# Side-chain recognition between a nanobody and a DUF433 protein

The target is a DUF433 domain-containing protein from Ignavibacteria.

Target sequence: MYNYKRITIDPNKMGGVPCIRDLRMPISTIIAMLAEGYDENYILAEHSELEKEDIKEALKFASEQLRYRELPLAI

Starting nanobody (VHH), numbered sequentially along the chain: EVQLVESGGGLVQPGGSLTLSCAASGFTHGLYIMAWYRQAPGKKRELVAYILNGSFIGYMKSVKGRFTISRDNAKNSVYLQMNSLRAEDTAVYYCAAWHFLTGKKYWGQGTLVTVSS

This is the structural model for those sequences.
Amino acid sequence: MYNYKRITIDPNKMGGVPCIRDLRMPISTIIAMLAEGYDENYILAEHSELEKEDIKEALKFASEQLRYRELPLAI
Amino acid sequence: EVQLVESGGGLVQPGGSLTLSCAASGFTHGLYIMAWYRQAPGKKRELVAYILNGSFIGYMKSVKGRFTISRDNAKNSVYLQMNSLRAEDTAVYYCAAWHFLTGKKYWGQGTLVTVSS
């Protein structure tokens, strides 16, 4: 299992969703910016507290978690 | 629809041990952070422990070293092993889960743990 040094979970912070380091930035915010078409260079320029490896780890973390398939349990 | 059902509560002597179980359904287990909370009479509900996976586990200070949270994704279950129980651990224990991206939270109905001579 990959060791995610840049991902934190604090149930008392941001509803308990994973965030980048000690920032108030959920990984979902990074995913949303990329999905809107902003590239890595633009994101880093607009968010000076972010580092390139933060974006890389956020994507790796989300990808690993999403490997689990959702199964419909309703009959 | 997400459902959480706790079991394993009961009466136990101080110094004893108890294992709580939470059976989860209606979601992909790896997408949810799972947690145990407790509420003693006259107190606010408080976090006891949480887990996403082996790298993301945490405990409140008063239970660290005595309680262990674990999960079995194949069984869609989360467990709380409670050792060295004390009277102050008496509470209704609740299982909780929230989606790692959205934070949408679900609660179980609770299971009572009483630590008493």

All structures and binding effects described here are computed predictions, and none is an experimental measurement.

## L31W

L31, in the binder's CDR1, rests against target residues L66 and E70. Once L31W is introduced, the predicted interaction with the target weakens sharply. The variant has no reliably modelled binding mode, so the cause can only be inferred: an indole may be too bulky for the space that leucine occupies. The starting design remains the parent sequence, the best so far and the basis of the next variant.

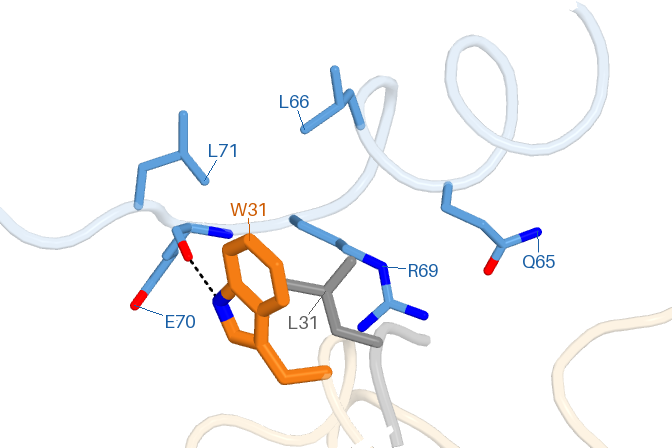
L31W near target L66, R69 and E70, with the old side chain in gray, the new one in orange and target residues in blue. Only one of the repeated predictions is pictured each time, with dashes for its possible hydrogen bonds; the discussion ignores those that don't recur across predictions.

## T28R/T102V

T28 in CDR1 hydrogen-bonds to the backbone of target R69 and lies against R69 and E70, while T102 in CDR3 only grazes target V17. With the parent sequence as reference, predicted affinity following T28R/T102V decreases greatly. No dependable complex emerges. An arginine beside target R69 could bring like charges together, but the effects of the two substitutions cannot be separated. Neither is kept.

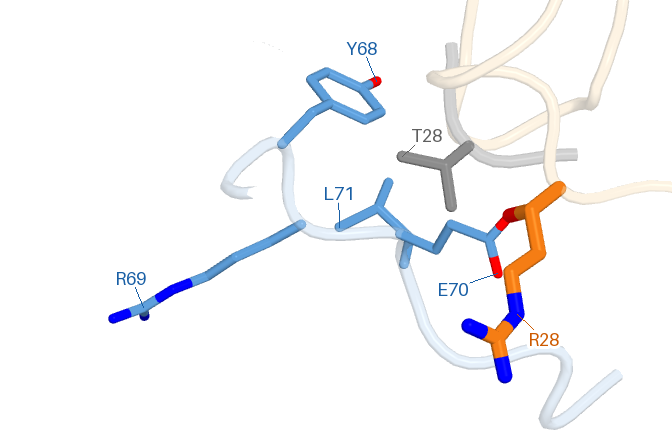
T28R beside target Y68, R69 and E70.

## L52Q

L52 in CDR2 touches target I9, in a loop, and F61, on a helix. According to the model, L52Q likely diminishes binding severely. The binder can no longer be placed with confidence. Glutamine is close to leucine in size, so the probable cost is burying a polar amide against hydrocarbon side chains that cannot replace its hydrogen bonds to water. Leucine stays.

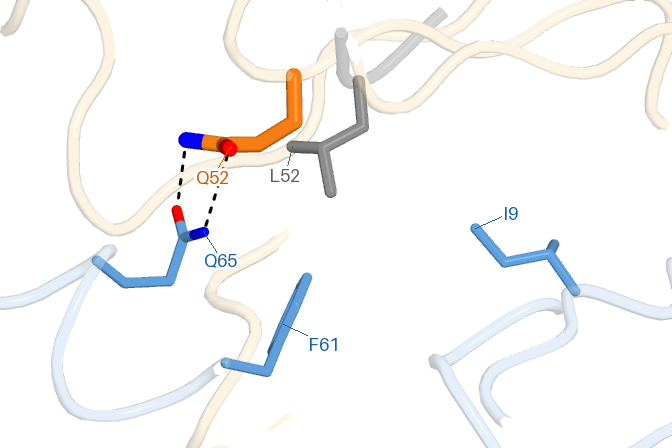
L52Q with target I9, F61 and Q65.

## G30Q

G30 in CDR1 makes only glancing contact with target Q65 and Y68. Once G30Q is in place, the modelled interaction strengthens. The backbone of Q30 hydrogen-bonds to target Q65, and its side chain bonds to the target backbone at Q65 and R67. Where a helix gives way to a loop, as here, main-chain groups often lack partners, and glutamine appears to supply one. G30Q joins the parent sequence.

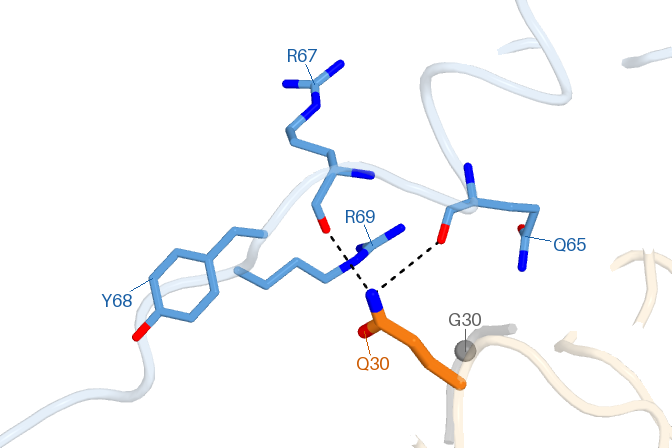
G30Q alongside target Q65, R67, Y68 and R69.

## F100H

F100 in CDR3 nestles among target P18 and the helical residues I27, F61, A62, Q65 and L66. Relative to the parent sequence, computed affinity following F100H falls steeply. The bound arrangement becomes uncertain. Histidine keeps a flat ring but is smaller and more polar, so it presumably fills this largely hydrophobic pocket less well and costs more to desolvate. The substitution is dropped.

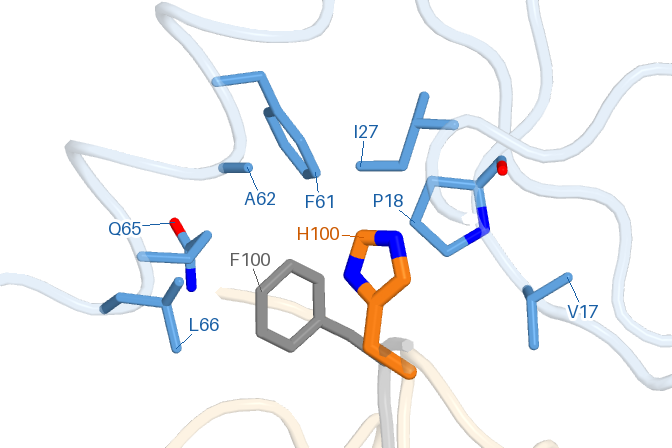
F100H, laid onto the parent's pose, among target P18, I27, F61 and L66.

## L52Y/W98T

Binder L52 now contacts target I9, F61 and Q65. W98 in CDR3 lies against target P11 and G16 and hydrogen-bonds to the G16 backbone. The model indicates that L52Y/W98T likely diminishes binding by a wide margin.

Y52 keeps the leucine's contacts and adds a hydrogen bond to target Q65, whereas T98 merely brushes target G15 and V17. Binder L31 gains contact with Q65, but binder N53 and the Q30 backbone lose their hydrogen bonds to it. Removal of the indole is a plausible cause, although the rearrangement around Q65 may contribute. The parent sequence stands.

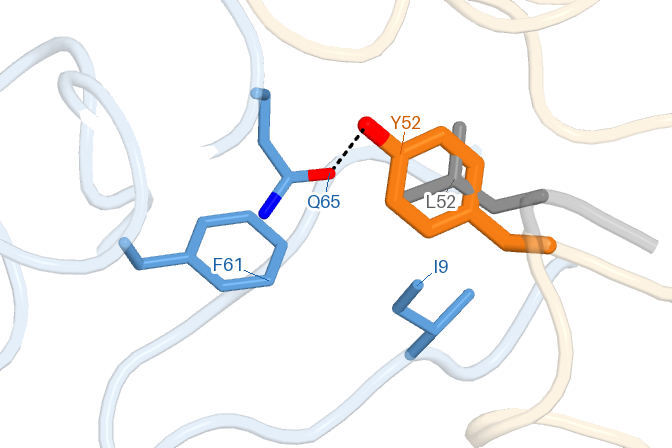
L52Y next to target I9, F61 and Q65.

## H99L

H99 in CDR3 has only marginal contact with target V17. Once H99L is introduced, the predicted interaction weakens greatly, and no well-defined complex remains. Direct contacts do not explain this result. The histidine may help shape the loop that presents binder W98 and F100, and it is retained.

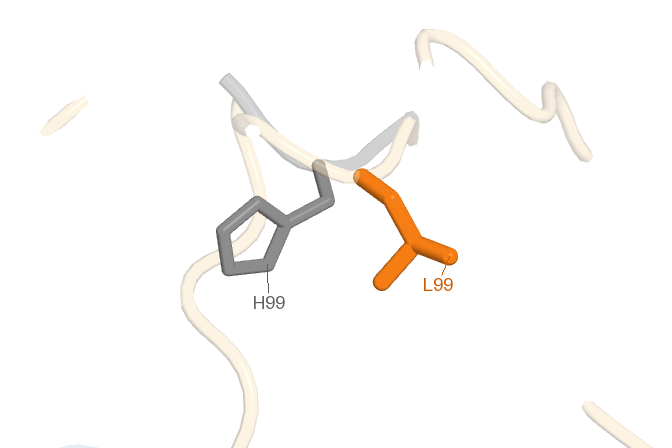
H99L, with no target residue near enough to be drawn.

## F56W/F100Q

F56 in CDR2 covers target Y4, I7, I9 and F61, and binder F100 occupies the pocket between target P18 and the helices. Predicted affinity following F56W/F100Q drops far below that of the parent sequence. The model finds no convincing placement. A polar residue at 100 would be unfavorable for the reason suggested by F100H, but the larger ring at 56 is not examined alone and its effect is unknown. Both are discarded.

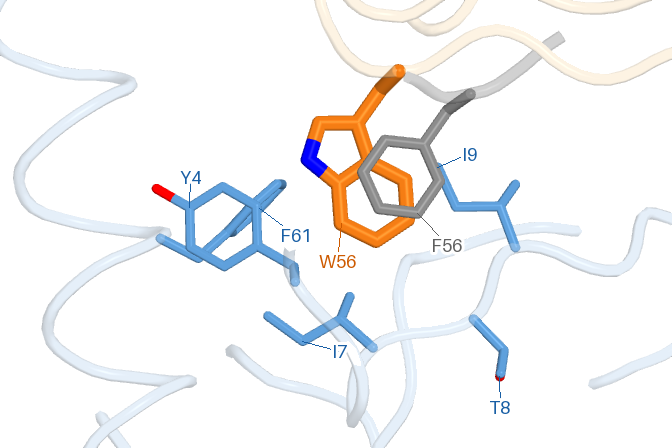
F56W against target Y4, I7, I9 and F61.

## L52S

Serine replaces the binder leucine that meets target I9, F61 and Q65. From what the model says, L52S likely reduces binding drastically. The variant's contacts cannot be assigned reliably. Serine is both short and polar, and together with L52Q it suggests that this patch needs substantial nonpolar cover. L52 remains.

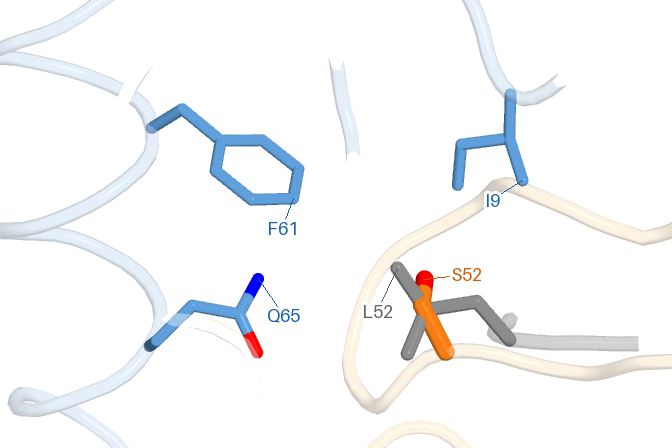
L52S facing target I9, F61 and Q65.

## Y50W/K104E

Y50 in CDR2 sits against target I9 and P11 and hydrogen-bonds to the I9 backbone. K104 in CDR3 has no persistent contact with the target. Once Y50W/K104E is introduced, the computed interaction strengthens.

W50 still meets I9 and P11, though without the hydrogen bond, and E104 likewise forms no lasting contact. The broader ring may cover the target loop well enough to outweigh the lost bond, or the charge reversal may act indirectly. Neither substitution can be credited alone, and both pass into the parent sequence.

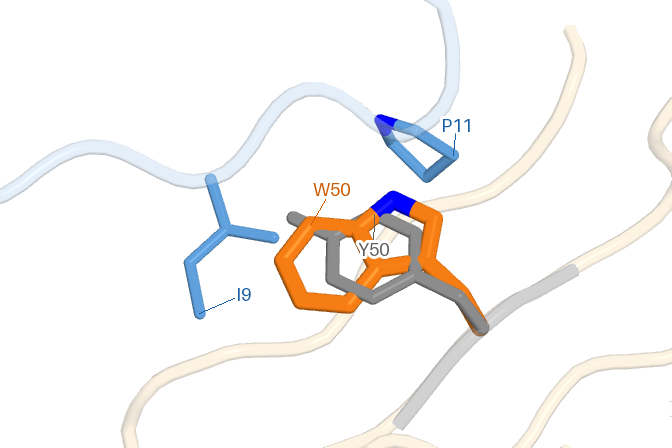
Y50W beside target I9 and P11.

## L52F

In the updated parent sequence, binder L52 still touches target I9, F61 and Q65. Against that reference, predicted affinity following L52F is roughly maintained. F52 reaches the same partners. Nearby, binder L31 gains contact with target Q65, while the Q30 backbone loses its bond to Q65 and binder F56 loses contact with target Y4. The site apparently accommodates a larger nonpolar group through adjustments that bring no net benefit. Leucine is kept.

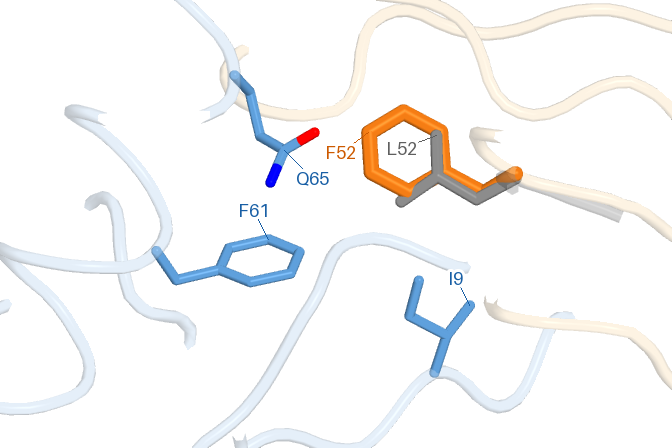
L52F with target I9, F61 and Q65.

## W98Y

Binder W98 combines contact with target P11 and G16 with a hydrogen bond to the G16 backbone. By the model's account, W98Y likely diminishes binding greatly. No trustworthy bound structure results. Tyrosine is also aromatic and can donate a hydrogen bond, but its ring is smaller and its donor lies elsewhere, so it probably cannot satisfy both interactions at once. W98 is retained.

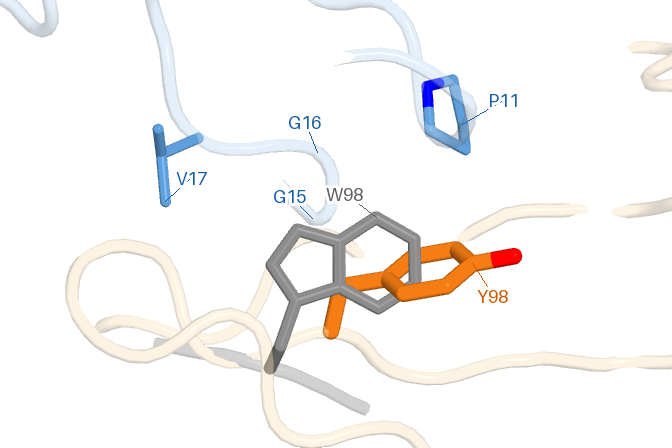
W98Y near target P11, G15, G16 and V17.

## W50G/L101F

Binder W50 lies over target I9 and P11, and L101 in CDR3 leans on target I27. Once W50G/L101F is introduced, the modelled interaction weakens severely. The binder's position is left unresolved. Glycine removes the whole side chain at 50 and may loosen the backbone, while phenylalanine at 101 may crowd the target helix. Either could account for the loss, and neither is carried forward.

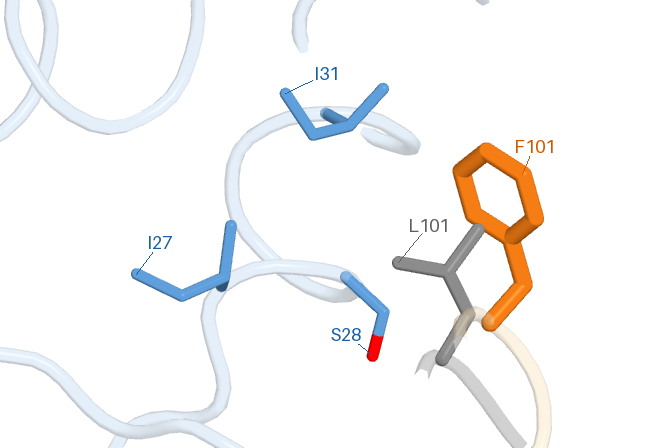
L101F beside target I27, S28 and I31.

## I33F

I33 in CDR1 contacts target I9, which binder W50, L52 and F56 also surround. Compared with the parent sequence, expected affinity following I33F decreases sharply. The model settles on no clear complex. In such close quarters, a rigid ring probably cannot fit without displacing its neighbors. The parent sequence is unchanged.

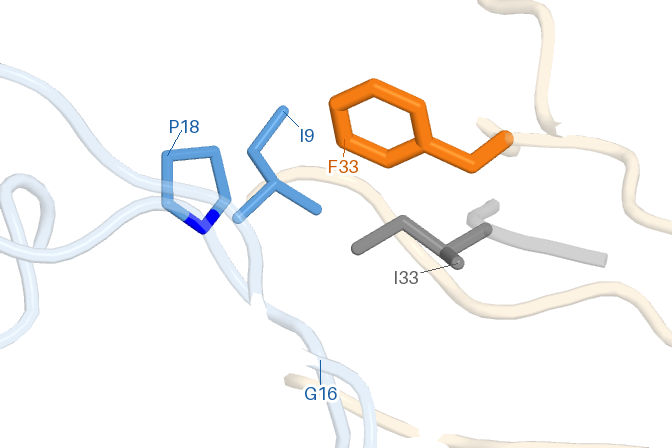
I33F with target I9, G16 and P18.

## I33Y

Tyrosine now takes the place of binder I33 against target I9. The prediction is that I33Y likely impairs binding heavily. Again the bound geometry is uncertain. That rings with and without a hydroxyl both fare so poorly points to size and shape as the likely constraint. Isoleucine stays.

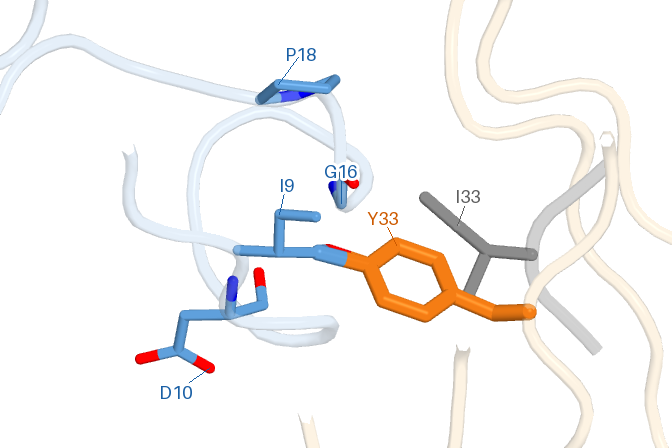
I33Y among target I9, D10, G16 and P18.

## H29F

H29 in CDR1 makes no sustained contact with the target. Once H29F is introduced, the predicted interaction strengthens. F29 has no stable target partner either, so the contacts offer no explanation. A hydrophobic residue at this point in CDR1 often tucks into the body of an antibody domain, and phenylalanine may thereby steady the loop bearing Q30 and L31. H29F enters the parent sequence.

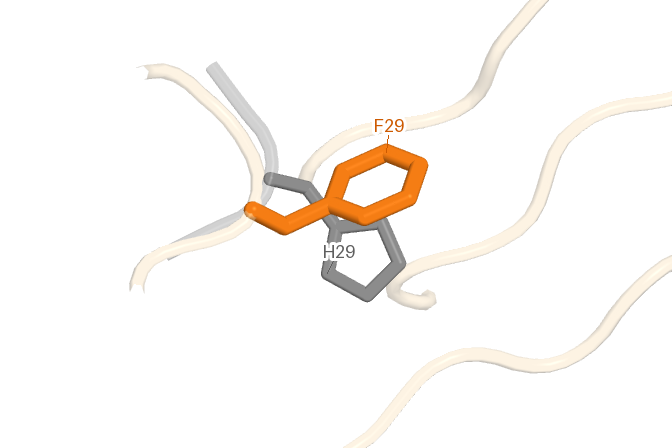
H29F, with no target residue close enough to appear.

## F100Y

Binder F100 remains enclosed by target P18, I27, F61, A62, Q65 and L66. With the parent sequence as reference, modelled affinity following F100Y decreases greatly. No credible docking arrangement is found. The only addition is a hydroxyl, for which the pocket presumably lacks room or a hydrogen-bonding partner. This agrees with the apparent intolerance of polarity in F100H, and phenylalanine is kept.

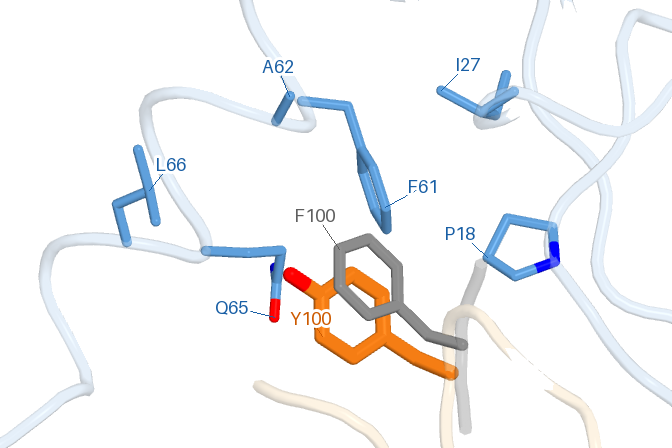
F100Y among target P18, I27, F61, A62, Q65 and L66.

## L101K

Binder L101 rests on the target helix at I27 and S28. According to the model, L101K likely diminishes binding by a large amount. The lysine's contacts cannot be established. It probably brings a charge that is costly to shield from water beside I27, while giving up leucine's branched nonpolar surface. The substitution is not adopted.

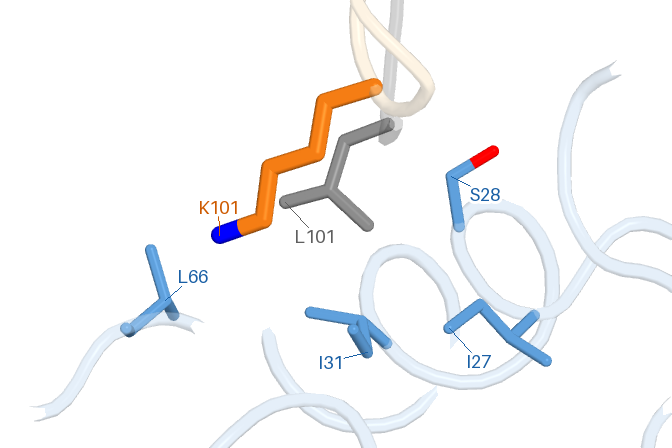
L101K, laid onto the parent's pose, near target I27, S28, I31 and L66.

## Q30D

Binder Q30 hydrogen-bonds through its backbone to target Q65 and through its side chain to the backbone of target R67. Once Q30D is introduced, the computed interaction weakens.

D30 keeps the bond to Q65, lies against target R69 and forms a salt bridge with it, but the bond to R67 is gone. Aspartate is shorter than glutamine and lacks its amide donor. A salt bridge, which often contributes little when exposed to water, seemingly does not make up the difference. Q30 is retained.

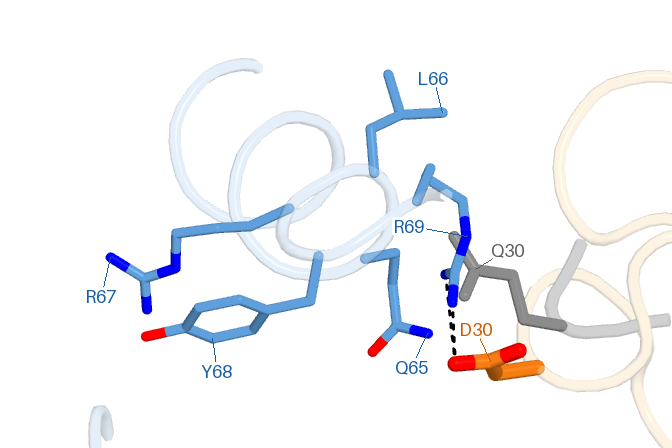
Q30D alongside target Q65, R67 and R69.

## The highest-ranked design

The best variant of the series carries H29F/G30Q/Y50W/K104E. It is predicted to bind far better than the starting design, and its interface is modelled with confidence.

Final sequence: EVQLVESGGGLVQPGGSLTLSCAASGFTFQLYIMAWYRQAPGKKRELVAWILNGSFIGYMKSVKGRFTISRDNAKNSVYLQMNSLRAEDTAVYYCAAWHFLTGEKYWGQGTLVTVSS

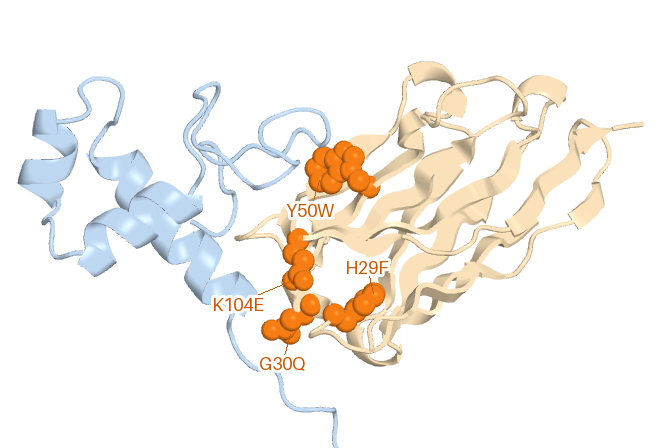
The whole final complex, with the target in pale blue, the binder in pale orange and the side chains that differ from the start as orange spheres.

## What this target wants from a binder

The predictions favor a closely fitted, mostly nonpolar interface, with CDR3 carrying much of it. Position 100 calls for phenylalanine in the pocket lined by target P18, I27, F61, A62, Q65 and L66. Position 98 calls for tryptophan, which both covers target P11 and G16 and bonds to the G16 backbone. Leucine suits position 101, against target I27 and S28.

Around target I9, the favored binder residues are a compact isoleucine at 33, an aromatic ring at 50, and leucine or phenylalanine at 52. Binder F56 extends this cluster toward target Y4 and I7, and framework L47 meets target P11, although neither is varied alone.

Polar groups are favored near the end of the target helix, where binder N53 bonds to target Q65 and a glutamine at 30 reaches the target backbone, outranking both glycine and aspartate. Positions with little or no contact matter too: the model prefers phenylalanine to histidine at 29 and histidine to leucine at 99. Binder E104 is supported only in combination with W50.

The predictions argue against polar side chains such as glutamine or serine at 52, polar rings at 100, lysine at 101, smaller replacements for W98, and bulky aromatics at 31 or 33. They also caution that a new hydrogen bond or salt bridge need not improve a design when existing interactions are lost along with the change.